# Substitutions in a minibinder against a Rieske domain protein

An exposed β-strand poses a double chemical problem. Its backbone offers hydrogen bonds that a binder must meet in register, while the surrounding side chains mix oily surface with charge. The site on this target, the Rieske (2Fe-2S) domain-containing protein from Nitritalea halalkaliphila, combines leucine, valine and isoleucine with glutamate, lysine and arginine. All structures here are computed, and every verdict on binding is a prediction from a modelled interface, not a measurement.

Target sequence: MLPEGQIKRVALGAKQVALVQHAGSFYAFETACPHRRADLSTGFISPEGSVVCPLHAYRFSLQDGRLLHGGSCSDLRTYPCRLTEEGLEIRL

Starting binder: GNDDDEFEFRKTVRLDDGRRLLFEDRVEKRRGSDDYYALLFVIIRRRDDDDDEEEERAFLLEEYTSNETREEIRARFDRMVERYLAR

Backbone model:
Amino acid sequence: MLPEGQIKRVALGAKQVALVQHAGSFYAFETACPHRRADLSTGFISPEGSVVCPLHAYRFSLQDGRLLHGGSCSDLRTYPCRLTEEGLEIRL
Amino acid sequence: GNDDDEFEFRKTVRLDDGRRLLFEDRVEKRRGSDDYYALLFVIIRRRDDDDDEEEERAFLLEEYTSNETREEIRARFDRMVERYLAR
């Protein structure tokens, strides 16, 4: 499975999705940062479970996309993930 | 060459019940390795004539590494698609 903390950008249908494993759980979110559309797949994952944008270090929760640190912008769109018998499911 | 470091295969199948399946296998060289690393997804779109509600679900079917050629991986992709459709 994906290495811990490595953000993989994948095309899933019409969407560009960032996929990551953190602390034993899988998370998926849109690659475009809400602030200025920087590619979040080039950022990094903080130990407490946020994605940090490479441009201005805005931080969004992996759990629900809520802006945790930064000025003012929309929350990050996240996609629910879960392991199923058929594999890792991502609801787009 | 450099183009062999990253490639992908896609196949769309439309089922008689209106579902659309998109198979996507994205393949790249692992850093510091001669092997490829790949993620095979199927994206399933179900539309029951309600065009305001599009539900897409993606399933990671296989995560794998391979020392095969691009053409061998393509053949593997075709077989994985066929195996999924036979379920």

The binder has 87 residues. On its fourth strand, E56, A58 and L60 form backbone hydrogen bonds with target L92, I90 and L88, respectively. Each candidate is built from and compared with the incumbent, the best design so far. Target residues are always marked as such, and all others belong to the binder.

## R26Y + R57E + F59Y + R87K

R26, on strand 2, grazes target R9 and A11. On strand 4, R57 forms a salt bridge with target E89 but lies near target R82 and R91, while F59 rests against target E86 and E89. The terminal R87 has no lasting contact.

The candidate ranks about level and is dropped. Y26 hydrogen-bonds to the backbone of target A11, Y59 bonds to target E89, and K87 pairs with target E86. Repulsion between E57 and target E89 may cancel these gains.

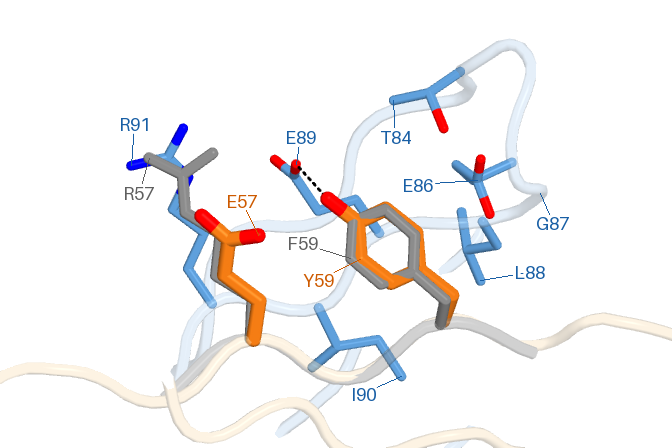
F59Y and R57E near target E86, E89 and R91, with old side chains gray, new ones orange and target residues blue. Dashes in these pictures mark polar contacts in a single prediction; a bond that most other predictions lack is treated as absent in the text.

## F59Y

This substitution adds only a hydroxyl to the ring lying against target E86 and E89. It ranks better and becomes the incumbent. Y59 stays against target E89 and hydrogen-bonds to it, which probably explains the gain: tyrosine offers the carboxylate a donor that phenylalanine lacks. The previous combination therefore masks a useful substitution.

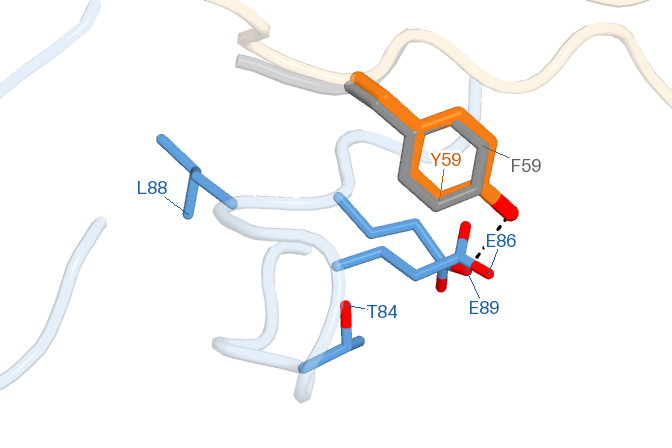
F59Y beside target T84, E86, L88 and E89.

## E24K + E28D + F41L + L60F

On strand 2, E24 bonds to the backbone of target G13, and E28 pairs with target K8. F41, on strand 3, covers target V10, L12 and I90, while L60 pairs its backbone with target L88.

The result ranks far worse, and the model cannot place the binder reliably. Both charge and nonpolar fit may suffer, but this candidate cannot separate the causes.

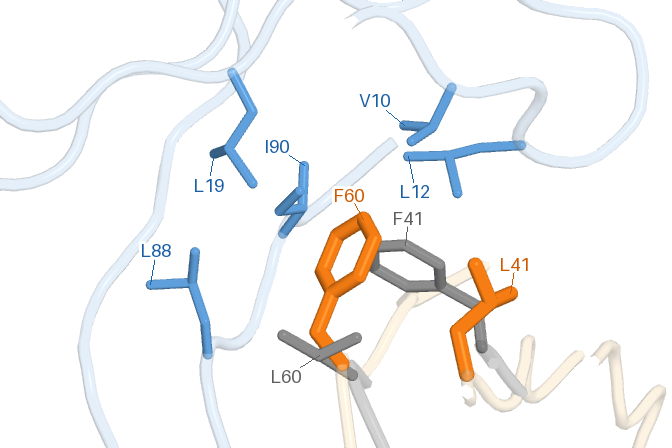
L60F and F41L with target V10, L12, L88 and I90.

## E8L

E8, on strand 1, only brushes target A11. With leucine the ranking is essentially unchanged, and the incumbent stays. L8 finds no consistent partner, suggesting that the position is too peripheral for added hydrophobicity to help.

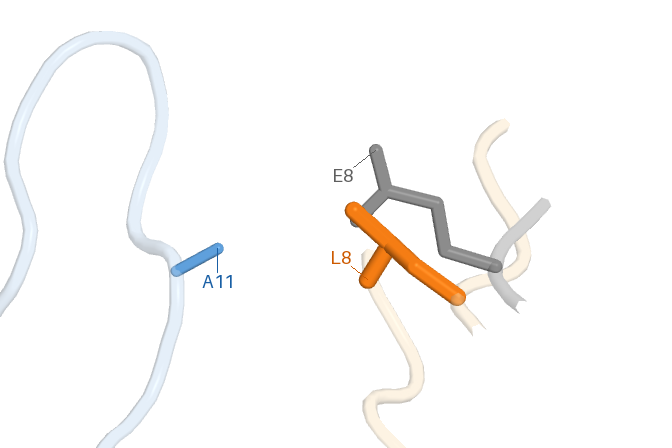
E8L near target A11.

## E63R

E63, on strand 4, lies against target M1 and bonds to its backbone. Reversing the charge gives roughly a tie, so glutamate remains. R63 loses the bond and merely skims target M1, L2 and F26. That bond may be dispensable, or contact shifts elsewhere may compensate.

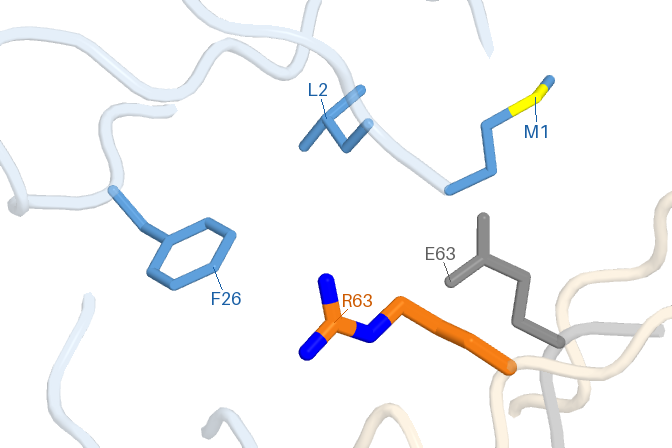
E63R with target M1, L2 and F26.

## A58S

A58 sits in the middle of the paired stretch, touching target L12 while its backbone bonds to target I90. Serine ranks far worse, with no dependable bound arrangement. A plausible reason is that its hydroxyl gives up water in a nonpolar spot without finding a replacement partner.

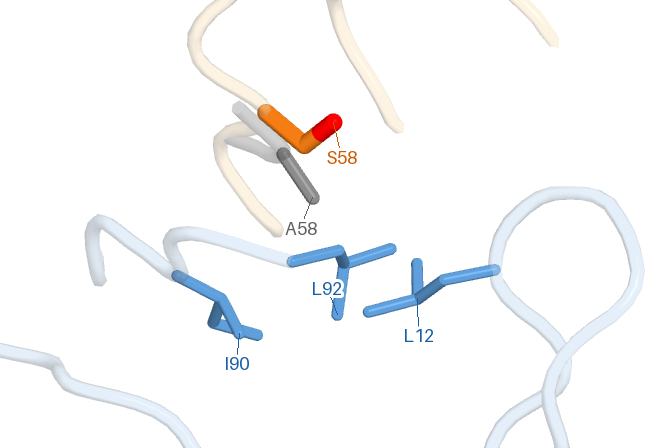
A58S among target L12, I90 and L92.

## A58N

Asparagine replaces the same alanine beside target L12 and I90. This candidate ranks worse. The backbone bond to target I90 survives, but the contact with target L12 disappears, and F41 loses target I90. Polarity again seems poorly suited here, although the contacts do not explain why the smaller serine costs more.

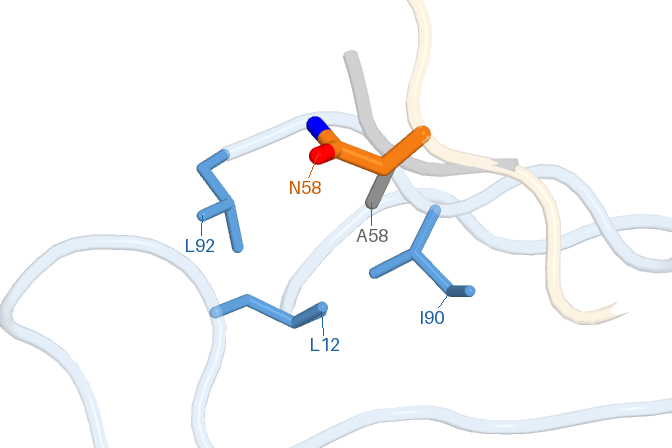
A58N among target L12, I90 and L92.

## L60F

Phenylalanine alone now replaces L60, the backbone partner of target L88. The design ranks far worse. F60 keeps the pairing and reaches target M1, so the contacts give no clear explanation, though a rigid ring may fit less well than leucine. This substitution could by itself account for the fall of the earlier combination containing it.

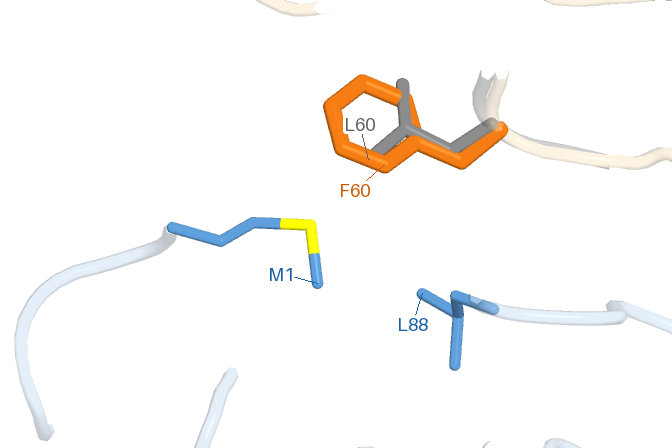
L60F with target M1 and L88.

## Y59D

Aspartate replaces the tyrosine that leans on and bonds to target E89. It ranks worse. D59 puts a negative charge beside that glutamate, and R57 loses its salt bridge to the same residue. Repulsion and the loss of the ring and its donor probably both contribute.

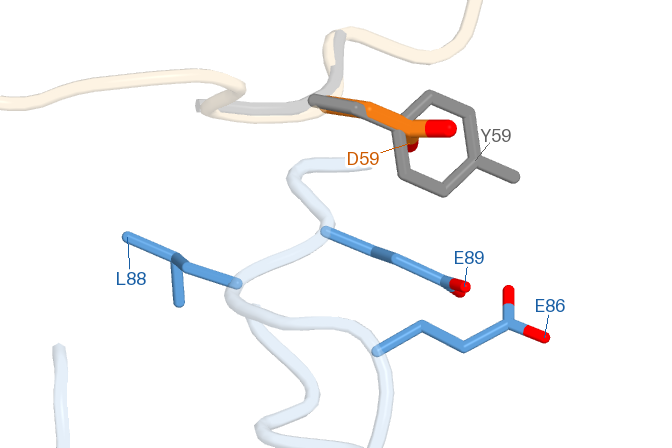
Y59D beside target E86, L88 and E89.

## E56M

E56 rests on target L92 and pairs with its backbone. Methionine ranks about the same and is not retained. M56 preserves both interactions, which suggests that the main chain matters more here than the charge.

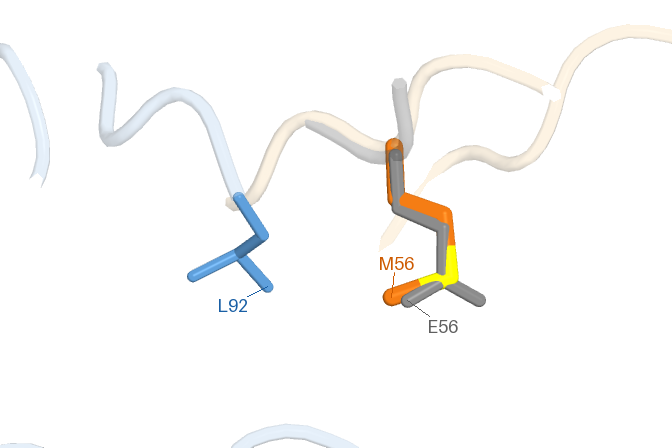
E56M beside target L92.

## F41R

Arginine replaces the strand 3 ring that covers target V10, L12 and I90. The candidate ranks better, and the incumbent now carries F41R + F59Y.

R41 gives up target I90 but still touches target V10 and L12, and it hydrogen-bonds to the backbone of target A11. Arginine probably serves two purposes, with its hydrocarbon stem covering nonpolar surface and its tip donating to a backbone carbonyl.

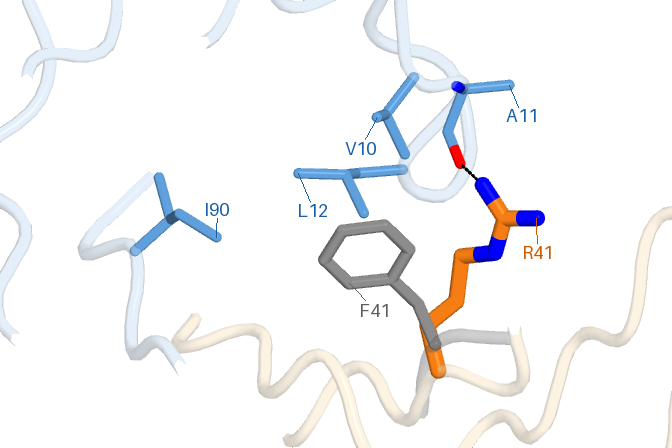
F41R with target V10, A11, L12 and I90.

## A58W

Tryptophan replaces the methyl side chain that meets target L12. The design ranks far worse, and no trustworthy complex emerges. The indole is probably too large to fit while the strands stay paired. Together with serine and asparagine, it suggests that this position needs to be both small and nonpolar.

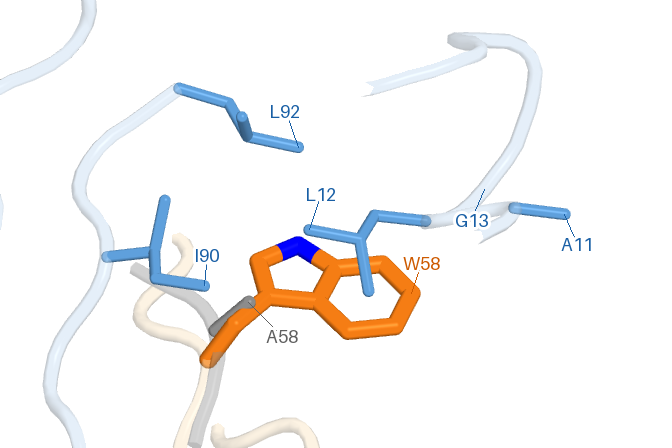
A58W near target L12, G13, I90 and L92.

## E6R

E6, on strand 1, has no persistent target contact. Arginine leaves the ranking about where it is and is not kept. R6 also stays clear of the target, which likely explains the tolerance, despite some contact changes elsewhere.

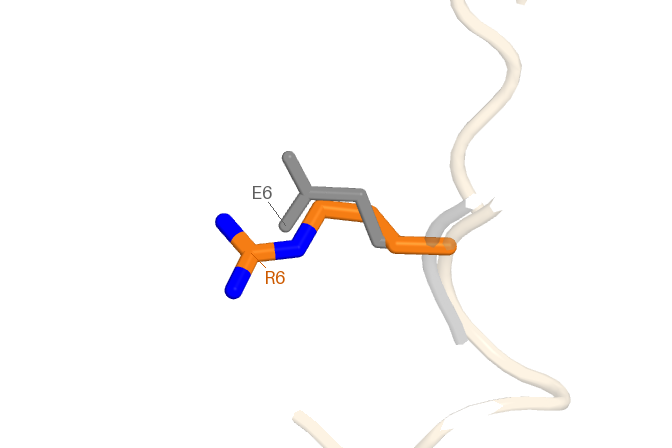
E6R, with no target residue close enough to draw.

## E68P

E68 lies in a loop following strand 4, without a regular target partner. With proline the candidate ranks far worse, and its placement becomes uncertain. Contacts cannot explain this. Proline restricts the backbone and removes an amide hydrogen, so it may disturb the binder's own fold.

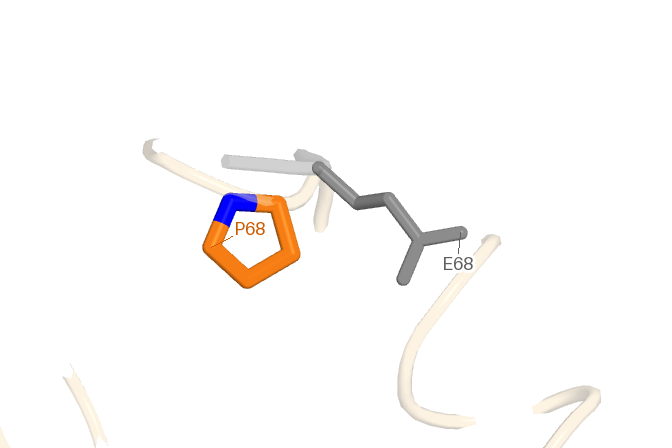
E68P laid onto the earlier design's pose, with no target residue close enough to draw.

## N2D + L39T + F77L + Y84W

L39, on strand 3, lightly meets target K8 and V10, and Y84, on the helix, grazes target E86. Neither the loop residue N2 nor the helical F77 engages the target steadily.

This combination ranks far worse. W84 settles against target E86, but T39 only skims target K8, while R41 loses target V10 and L60 loses target I90. Smaller side chains at 39 and 77 might loosen support for the sheet, though no substitution is isolated.

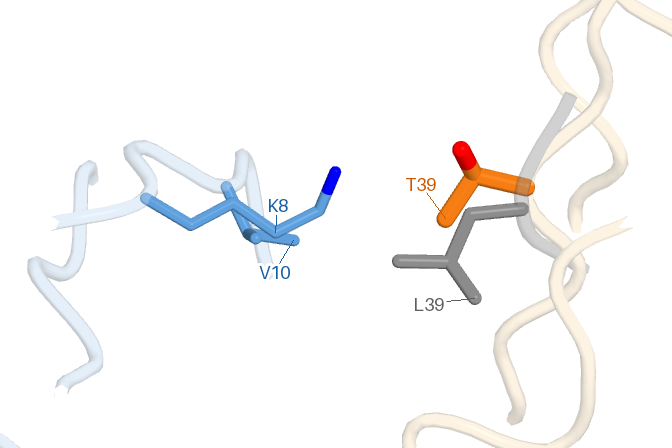
L39T near target K8 and V10.

## E56N + R57Y + A58L + L60Y

E56, A58 and L60 supply the backbone pairing with target L92, I90 and L88, while R57 forms a salt bridge with target E89. Replacing them together ranks far worse and leaves no convincing bound model. Crowding at 58 and 60 would fit the single substitutions there, but the blame cannot be divided.

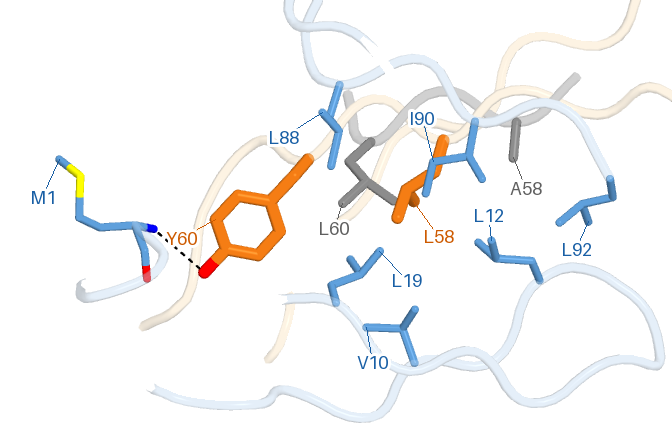
A58L and L60Y with target V10, L12, L88, I90 and L92.

## R45I + E71A + M80R + Y84W

R45, on strand 3, and the helical E71 and M80 lack stable target contacts, while Y84 just reaches target E86. The candidate ranks better, and all four substitutions join the incumbent.

I45 and A71 remain out of contact, and R80 and W84 only brush target E86. Elsewhere, E54 gains a salt bridge with target K15, E55 meets target G13, and L39 meets target V10. Meanwhile R41 loses target V10 and L12, and E24 loses its bond to target G13. The benefit may come from a subtle reseating of the binder, and no single substitution can take credit.

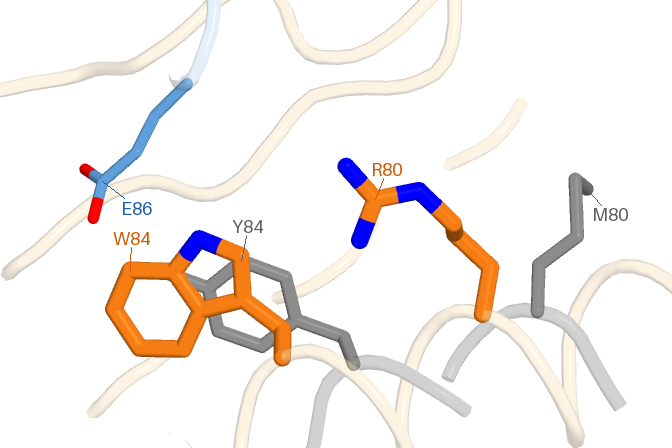
Y84W and M80R near target E86.

## E24L + E56Y + R80W + R87K

E24 and R80 make glancing contact with target A11 and E86, respectively. E56 pairs with the backbone of target L92, and R87 forms a salt bridge with target E86.

The set ranks far worse, with no reliable position on the target. Added bulk or reduced positive charge near target E86 could be responsible, but the cause is unresolved.

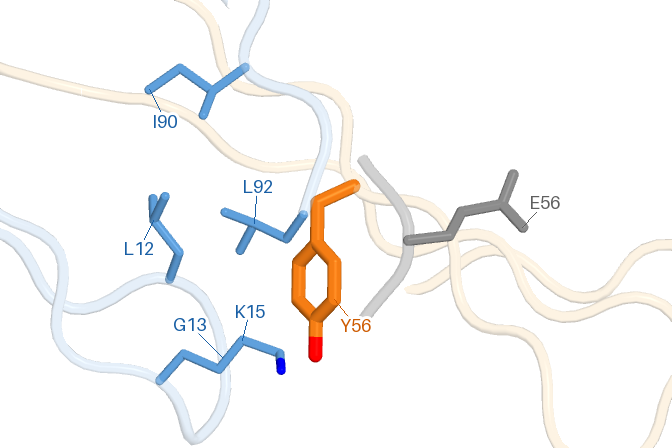
E56Y near target L12, K15 and L92.

## E55W

E55, on strand 4, lies along target G13, A14 and K15 and bonds to the backbone of target A14. Tryptophan ranks worse. W55 touches target G13, A14 and L92, but the hydrogen bond is gone, as is the salt bridge from E54 to target K15. The larger surface apparently cannot repay these polar losses.

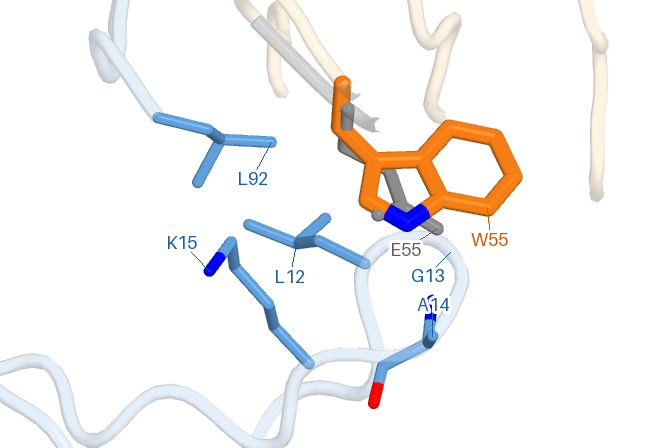
E55W with target G13, A14, K15 and L92.

## The resulting design

The best design carries F41R + R45I + F59Y + E71A + M80R + Y84W. It ranks far better than the start, and its interface is predicted with confidence.

Final binder: GNDDDEFEFRKTVRLDDGRRLLFEDRVEKRRGSDDYYALLRVIIIRRDDDDDEEEERAYLLEEYTSNETRAEIRARFDRRVERWLAR

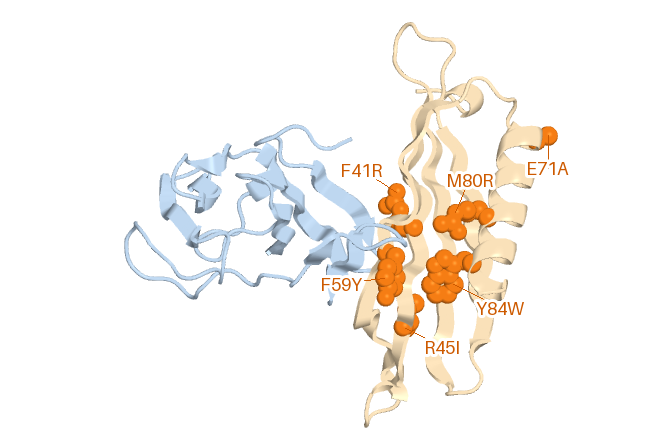
The whole final complex, with the target pale blue, the binder pale orange and side chains that differ from the start as orange spheres.

## What this target wants from a binder

The predictions favor a strand whose positions 56, 58 and 60 pair with the backbone of target L92, I90 and L88. Position 56 accepts glutamate or methionine. Of the residues tried, alanine suits 58, against target L12, and leucine suits 60, against target L88 and I90. L39 and I43 add nonpolar cover for target V10 and L12.

Around this core, the models favor well-placed polar groups. Tyrosine at 59 bonds to target E89 and arginine at 41 to the backbone of target A11, and each is supported by a single substitution. Glutamate at 55 reaches the backbone of target A14. Complementary charges complete the modelled rim, although their separate value is less certain: E54 with target K15, E63 with target K8, and R87 with target E86.

The predictions disfavor polar or bulky residues at 58, an aromatic ring at 60, an acid at 59, tryptophan at 55 and proline in the loop at 68.